Engineer: This site on an acyl-CoA thioesterase from Pseudomonadota mixes strand backbone that needs hydrogen-bond partners with greasy side chains and scattered charges. How does a 63-residue minibinder satisfy them all?

The target is: MYQEQYFLTIRDINYGNHMDHLALLNYLHETRVRFLRKSGYSEIDVDGLGTGLVVAELQCNYRKECFYGEKITVKMNLELLSPMKLRLNYQVTKNEGEVAANAIIRLAFLDRNKKVVVVPQWLQNLAKG

The starting binder is: MLTLILPVFGELFVFEFDRSAFDGPISIIRLRRLRDSEGGEFDLTIRFDREDNTLTIRVRLLN

Co-folded model of the target and the binder:
Amino acid sequence: MYQEQYFLTIRDINYGNHMDHLALLNYLHETRVRFLRKSGYSEIDVDGLGTGLVVAELQCNYRKECFYGEKITVKMNLELLSPMKLRLNYQVTKNEGEVAANAIIRLAFLDRNKKVVVVPQWLQNLAKG
Amino acid sequence: MLTLILPVFGELFVFEFDRSAFDGPISIIRLRRLRDSEGGEFDLTIRFDREDNTLTIRVRLLN
């Protein structure tokens, strides 16, 4: 389980006084980038061999609105669906642990020739543990 | 203006949408034959369902 915390900024808020739906997706994205960087990788190179990731599918269910200045926690875990498909499971909570959203993101991995490849072994190992 | 950032083919793609694009009870945006800097092609579908409050995004690689 990986997690990050954020304070919502004015750029996240629409004129309906709550976070834009796409703004939440940007926090999911930031969390994934930070996770990769802590392992020495990036979205364009997840294994040191130039393998890049693709967000093949995303589904986000919004449960509660988030407001300016609130702290959110984005929790992320990995699930190996098949040798070539990795799913990130997200839960977003606010304040005292209220669930604000749940999301899944299915990743595929492409080599330098844009061919789909097996999920990098280090990610497979983390998904099992 | 709403902004979506997606990694595809090792590049970051930025999409901007008017807020009105998601005003209906079900909103669907389909962008076809998008290209990366090296000619890789993909389709993008975004669906928002207000009744179950769910956003779905799908990327289809065309190669």
């Amino acid at each position: 389980m990986y997690q990050e915390q954020y304070f919502l900024t004015i750029r996240d808020i629409n004129y309906g006084n709550h976070m834009d739906h796409l703004a939440l997706l940007n926090y999911l994205h930031e969390t994934r980038v930070r996770f990769l960087r802590k392992s020495g990788y990036s979205e364009i190179d997840v294994d040191g061999l130039g393998t890049g990731l693709v967000v093949a599918e995303l589904q986000c269910n919004y449960r509660k609105e988030c407001f300016y200045g609130e702290k959110i926690t984005v929790k992320m875990n990995l699930e190996l669906l098949s040798p070539m498909k990795l799913r990130l499971n997200y839960q977003v909570t606010k304040n005292e642990g209220e669930v604000a959203a749940n999301a899944i993101i299915r990743l595929a991995f492409l080599d330098r020739n844009k061919k789909v490849v097996v999920v990098p072994q280090w990610l497979q190992n983390l998904a099992k543990g | 203006m709403l902004t979506l950032i997606l990694p595809v083919f090792g590049e970051l793609f930025v999409f901007e949408f008017d807020r009105s694009a998601f005003d209906g009870p079900i909103s669907i945006i389909r962008l076809r034959r998008l290209r990366d800097s090296e000619g890789g092609e993909f389709d993008l579908t975004i669906r928002f369902d207000r009744e179950d409050n769910t956003l779905t995004i799908r990327v289809r690689l065309l190669n």

Analyst: Its sixth strand pairs with the target backbone from A56 to Y62, while its first runs from target D20 and L22 to V55. Every structure and change in binding here is predicted, not measured. Each variant alters the parent, the best binder so far.

Engineer: What about D36E with E38L? Binder D36 forms a salt bridge with target K114, which E38 only grazes.

Analyst: Predicted affinity falls sharply. No reliable pose emerges, so contacts cannot show which substitution is responsible.

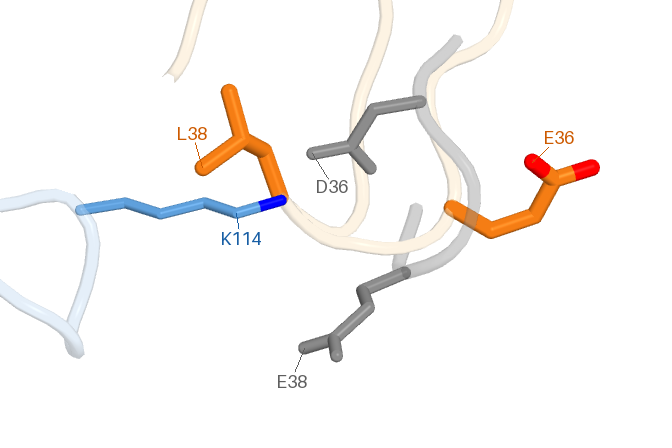
D36E and E38L are overlaid on the parent's pose near target K114, with old side chains gray, new ones orange and target residues blue. Dashes in these pictures mark polar contacts in a single prediction; the text follows the consensus of the predictions, so the two can differ.

Engineer: And E11Y, on the second strand, where the glutamate has no lasting target contact?

Analyst: The predicted effect is strongly negative. Tyrosine finds no partner either, but binder P7 leaves target E43 and replaces I5 against target H29, suggesting that the first strand slips.

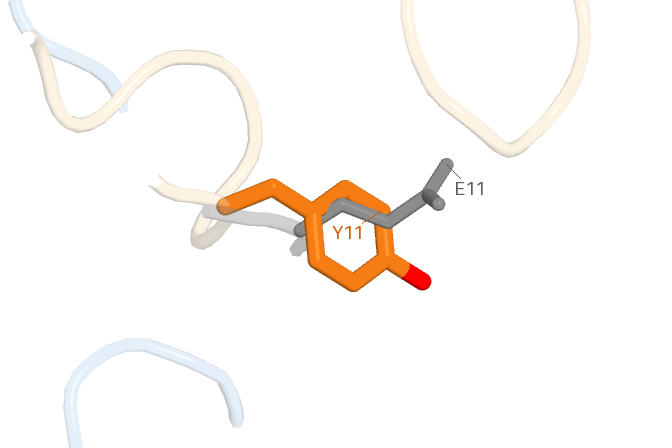
E11Y is shown with no target residue close enough to draw.

Engineer: N53V with I57F? On the sixth strand, N53 hydrogen-bonds to the backbone of target Y62, and I57 pairs with and packs against target L58.

Analyst: Together they are predicted to be very damaging. The binder cannot be placed with confidence; disturbed strand pairing is one possible cause.

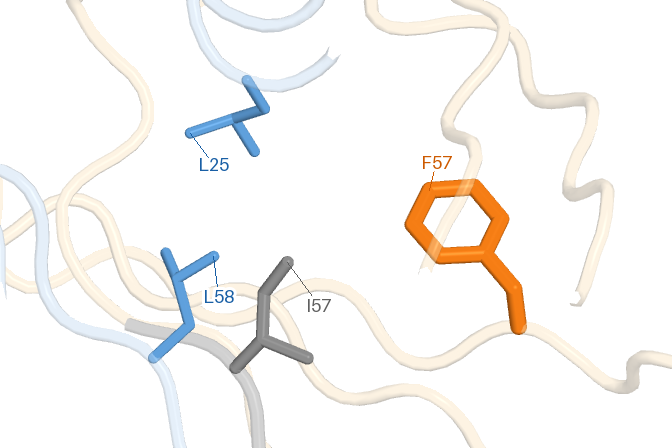
I57F is overlaid on the parent's pose beside target L25 and L58.

Engineer: L2Q? That first-strand leucine rests on target D20 and L22.

Analyst: Predicted affinity rises, and this becomes the parent. Glutamine keeps both contacts and adds hydrogen bonds to the backbone of target H21 and L22. Its amide probably satisfies exposed groups at the start of that helix, outweighing a lost contact between binder L55 and target L25.

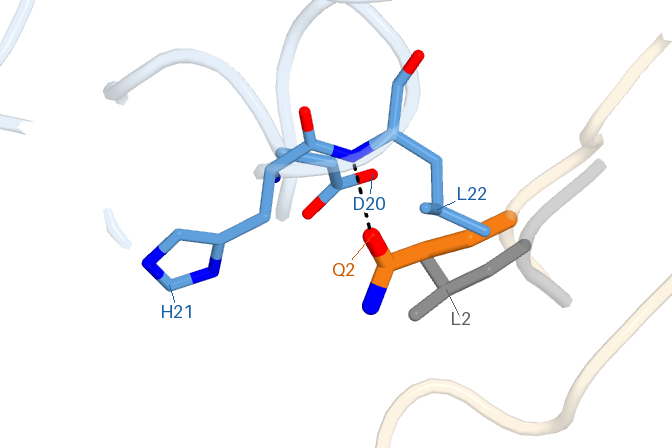
L2Q is shown with target D20, H21 and L22.

Engineer: F22Q with N53G? Binder F22, in a loop, touches target L22, while N53 pairs with and leans on target Y62.

Analyst: This variant is predicted to bind far more weakly, and its pose is uncertain. Glutamine may remove useful hydrophobic cover, or glycine may loosen the strand.

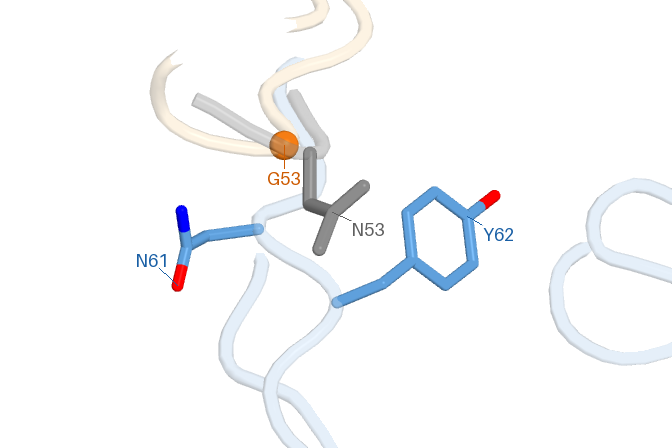
N53G appears beside target N61 and Y62.

Engineer: I5L only moves a branch. What happens on the first strand, where I5 lies against target H29?

Analyst: Predicted affinity decreases steeply. Leucine holds no steady contact, binder P7 trades target L53 for H29, and Q2 loses its bond to target L22. Isoleucine's branching near the backbone favors strands and may keep this one aligned.

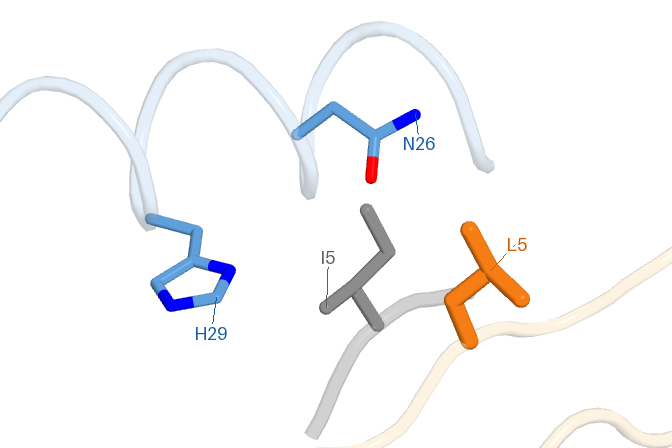
I5L is shown with target N26 and H29.

Engineer: Q2M with F9Y? Q2 has those helix hydrogen bonds, and loop residue F9 lies against target L110 and K114.

Analyst: The pair is predicted to be tolerated, without gain, so the parent stays. Methionine loses the bonds but packs against target D20, H21 and L22, while tyrosine keeps the ring's contacts. Packing may compensate, or the substitutions may offset each other.

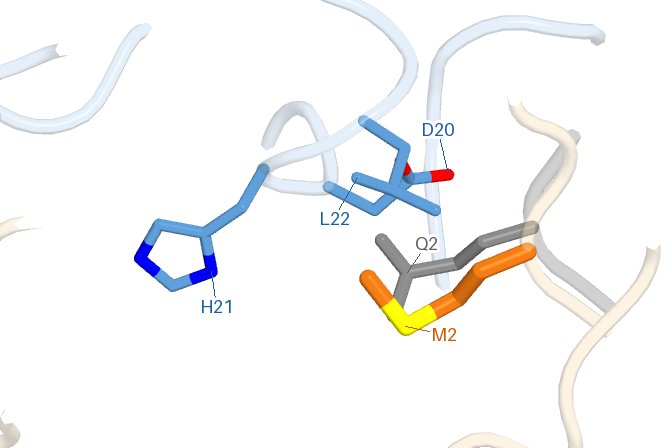
Q2M appears with target D20, H21 and L22.

Engineer: R58H? This sixth-strand arginine packs against target E57 and forms a salt bridge with it.

Analyst: Predicted affinity is essentially unchanged, and arginine stays. Histidine keeps the packing without the bridge, and binder T56 gains contact with target Q59. That charge pair seems dispensable.

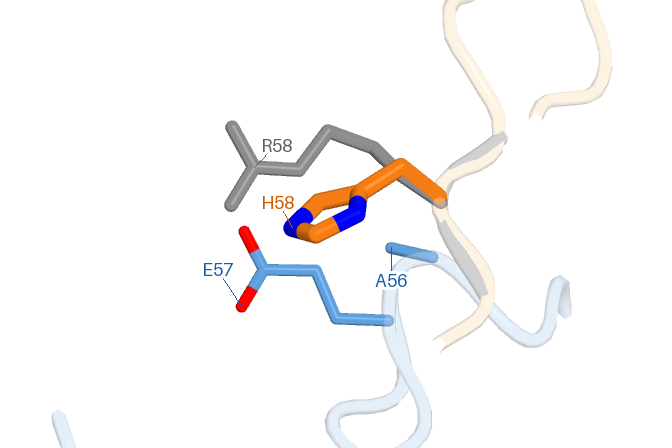
R58H is shown beside target A56 and E57.

Engineer: L55I with L61A, on the same strand? L55 pairs with the backbone of target C60, and L61 touches target L110.

Analyst: The predicted effect is negative and large. Isoleucine keeps the pairing and reaches target H21 and Y62, but alanine loses target L110, and binder F48 loses target Y62. Either lost contact could contribute.

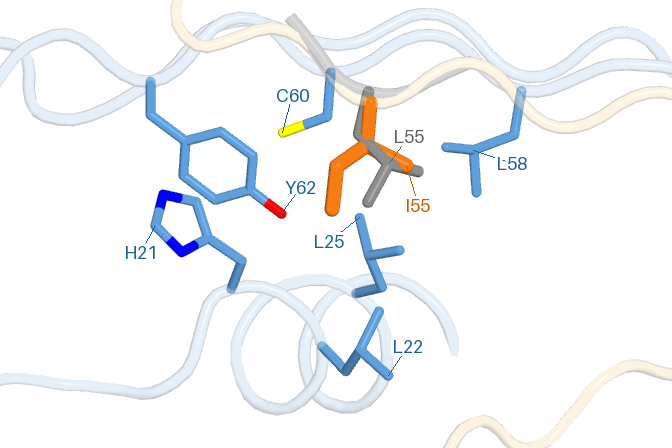
L55I is shown among target H21, L22, L25, L58, C60 and Y62.

Engineer: F9L, replacing the ring that sits against target L110 and K114?

Analyst: The predicted effect is about neutral, leaving the parent in place. Leucine gives up that packing, but its backbone hydrogen-bonds to target K114, and binder D52 gains a bond to target N61. These may make up the difference.

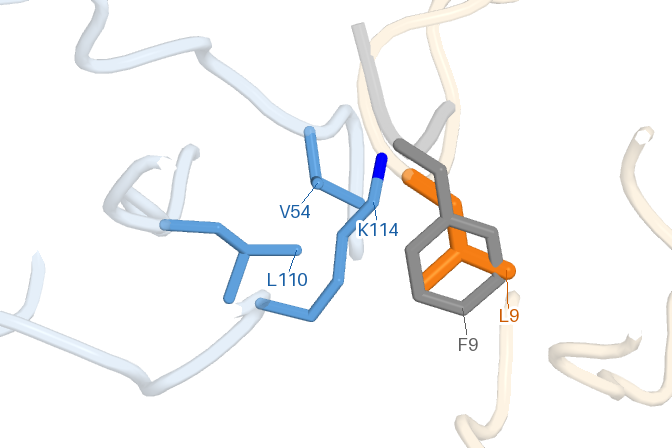
F9L appears with target V54, L110 and K114.

Engineer: P7L with F17Y? First-strand P7 nestles against target E43, L53 and V55, pairing with the V55 backbone. Second-strand F17 touches target L22.

Analyst: Much weaker binding is predicted. Leucine touches target H29 instead, tyrosine has no stable contact, and binder Q2 leaves target D20 and L22. The first strand appears displaced, though neither substitution is isolated.

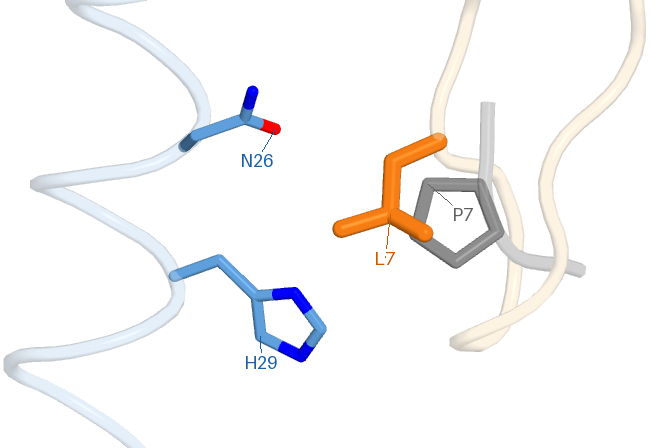
P7L is shown near target N26 and H29, with the parent overlaid on the new pose.

Engineer: L4F? This first-strand leucine only brushes target L22, L25 and N26.

Analyst: Predicted affinity falls a long way. The ring packs against target L22, but binder Q2 loses its hydrogen bond to that residue. Added bulk may push the strand's tip out of position.

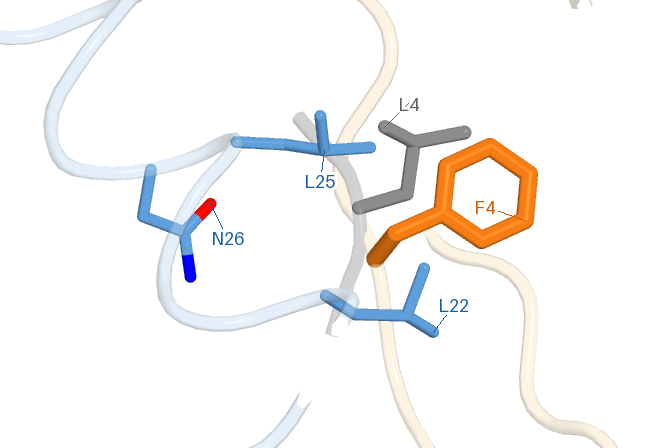
L4F appears beside target L22, L25 and N26.

Engineer: L61Q by itself, at the sixth strand's contact with target L110?

Analyst: It is predicted to bind more weakly. Glutamine merely skims target L110 and K114. A hydrophobic side chain seems preferable here, consistent with the earlier variant containing L61A.

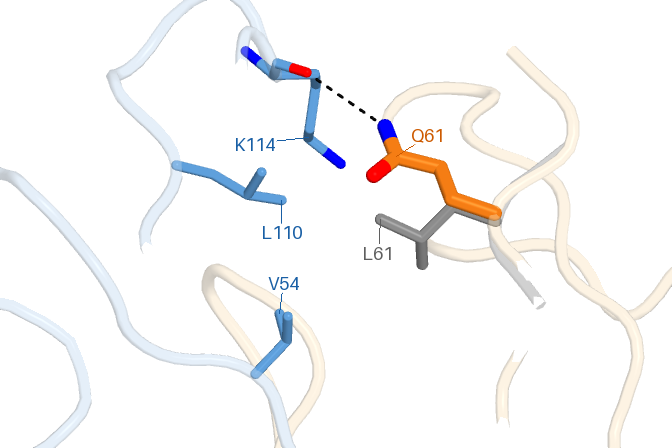
L61Q is shown with target V54, L110 and K114.

Engineer: L4V with F9K? L4 has only glancing contacts, while F9 covers target L110 and K114.

Analyst: The combination is predicted to be highly damaging. Valine meets target L22, lysine scarcely reaches target I44, L53 and V54, and binder Q2 loses target D20 and L22. Repulsion from target K114 is plausible, but so is disruption from position 4.

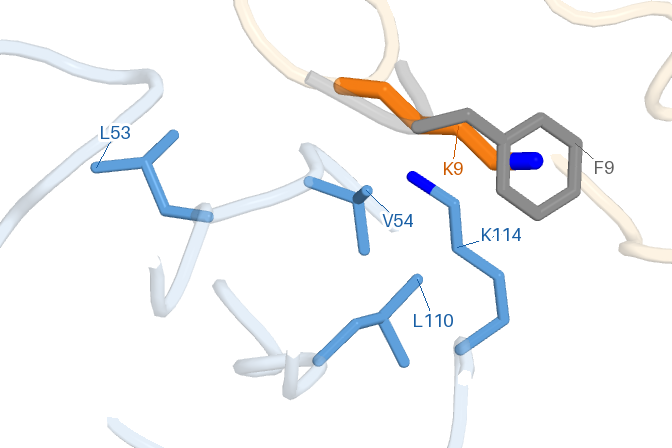
F9K appears with target L53, V54, L110 and K114.

Engineer: F9Y with F48L? F9 has those same partners, and fifth-strand F48 contacts target H21 and Y62.

Analyst: Predicted affinity increases, and both carry forward. Tyrosine retains target L110 and K114, while leucine keeps only H21. Binder L55 now touches target Y62, and I5 gains a backbone hydrogen bond with target H29. A smaller residue 48 may let its neighbors settle, but neither substitution earns the credit alone.

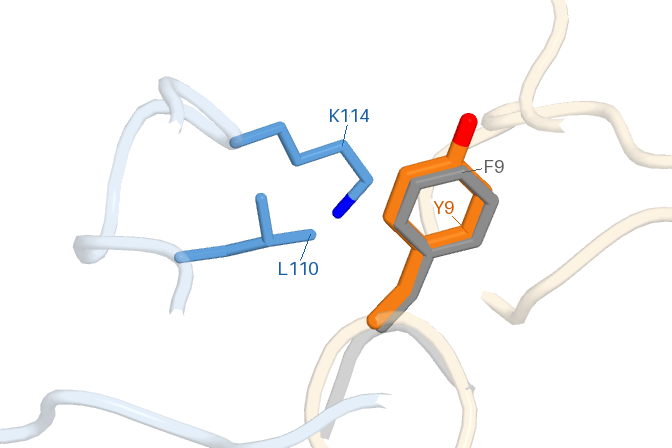
F9Y is shown against target L110 and K114.

Engineer: G10Q? That loop glycine hardly reaches target I44.

Analyst: A large decrease in affinity is predicted. Glutamine contacts target V54 and hydrogen-bonds to K114, but the pose shifts and binder Q2 loses target D20 and L22. Glycine may permit a turn that glutamine strains.

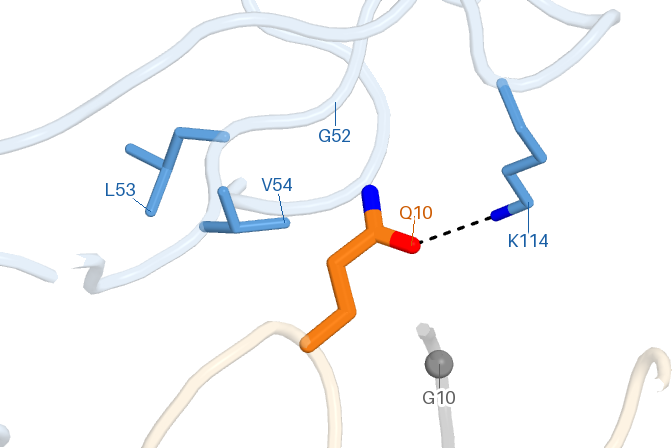
G10Q is shown near target G52, L53, V54 and K114, with the parent overlaid on the new pose.

Engineer: G40N, on the fifth strand, where glycine just grazes target K114?

Analyst: This is predicted to be advantageous and becomes the parent. Asparagine still only grazes target K114, which loses its salt bridges to binder D36 and E38 and gains a bond to the backbone of Y9. The benefit may be indirect; the contacts do not clearly explain it.

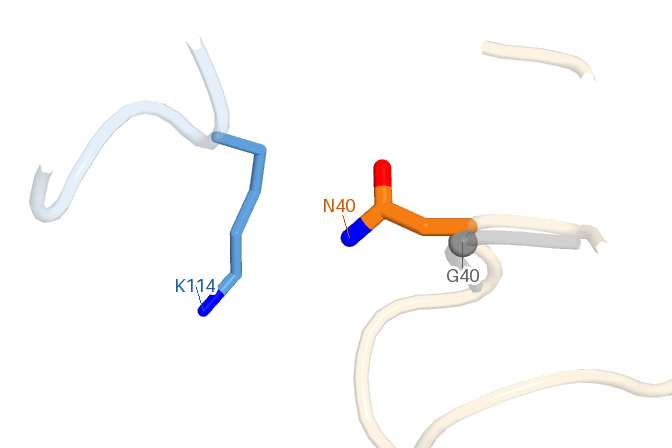
G40N appears near target K114.

Engineer: E38A? That loop glutamate now makes only marginal contact with target K114.

Analyst: Predicted affinity holds about level, so the substitution is not kept. Alanine has no persistent contact, suggesting that this side chain contributes little.

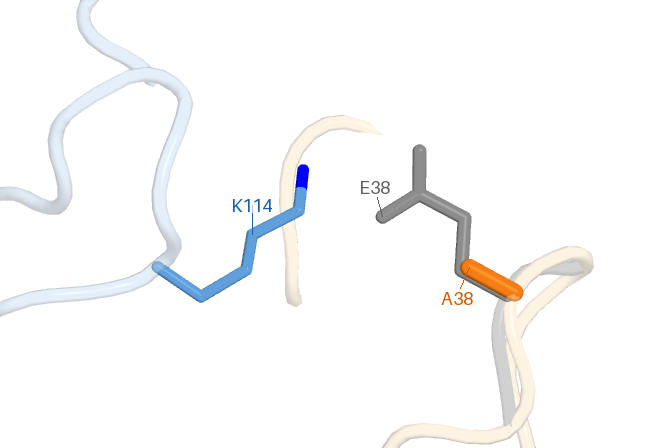
E38A is shown near target K114.

Engineer: Which design is best overall?

Analyst: The one carrying L2Q, F9Y, G40N and F48L. It is predicted to bind far more tightly than the start, with a confidently modelled interface.

Its sequence is: MQTLILPVYGELFVFEFDRSAFDGPISIIRLRRLRDSEGNEFDLTIRLDREDNTLTIRVRLLN

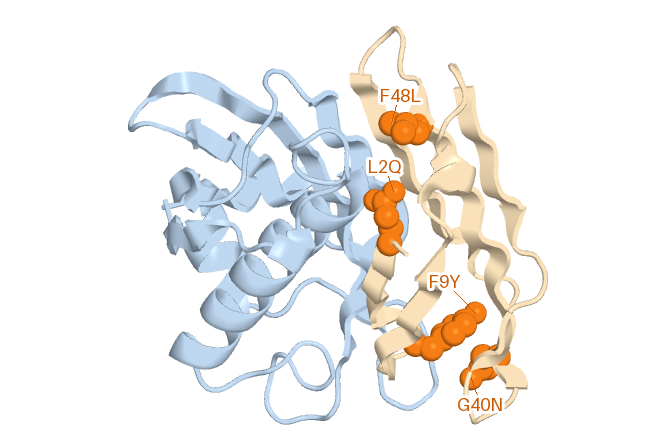
The final complex shows the target in pale blue and the binder in pale orange, with side chains that differ from the start as orange spheres.

Engineer: So what does this target want from a binder?

Analyst: The predictions favor backbone pairing from binder N53, L55, I57 and V59 to target Y62, C60, L58 and A56, with hydrophobic L61 against target L110. On the first strand, they favor an amide at position 2 for the target helix backbone, isoleucine at 5 against target H29, and keeping proline at 7 against target V55. Binder position 9 accepts an aromatic ring or leucine; tyrosine there does well alongside leucine at 48, and asparagine suits 40. The salt bridges to target E57 and K114 appear expendable.

The predictions disfavor glutamine at binder position 61 or in place of glycine 10, and aromatic rings at 4 or 11. A new local contact generally fails to pay when it pulls the first strand off its existing partners.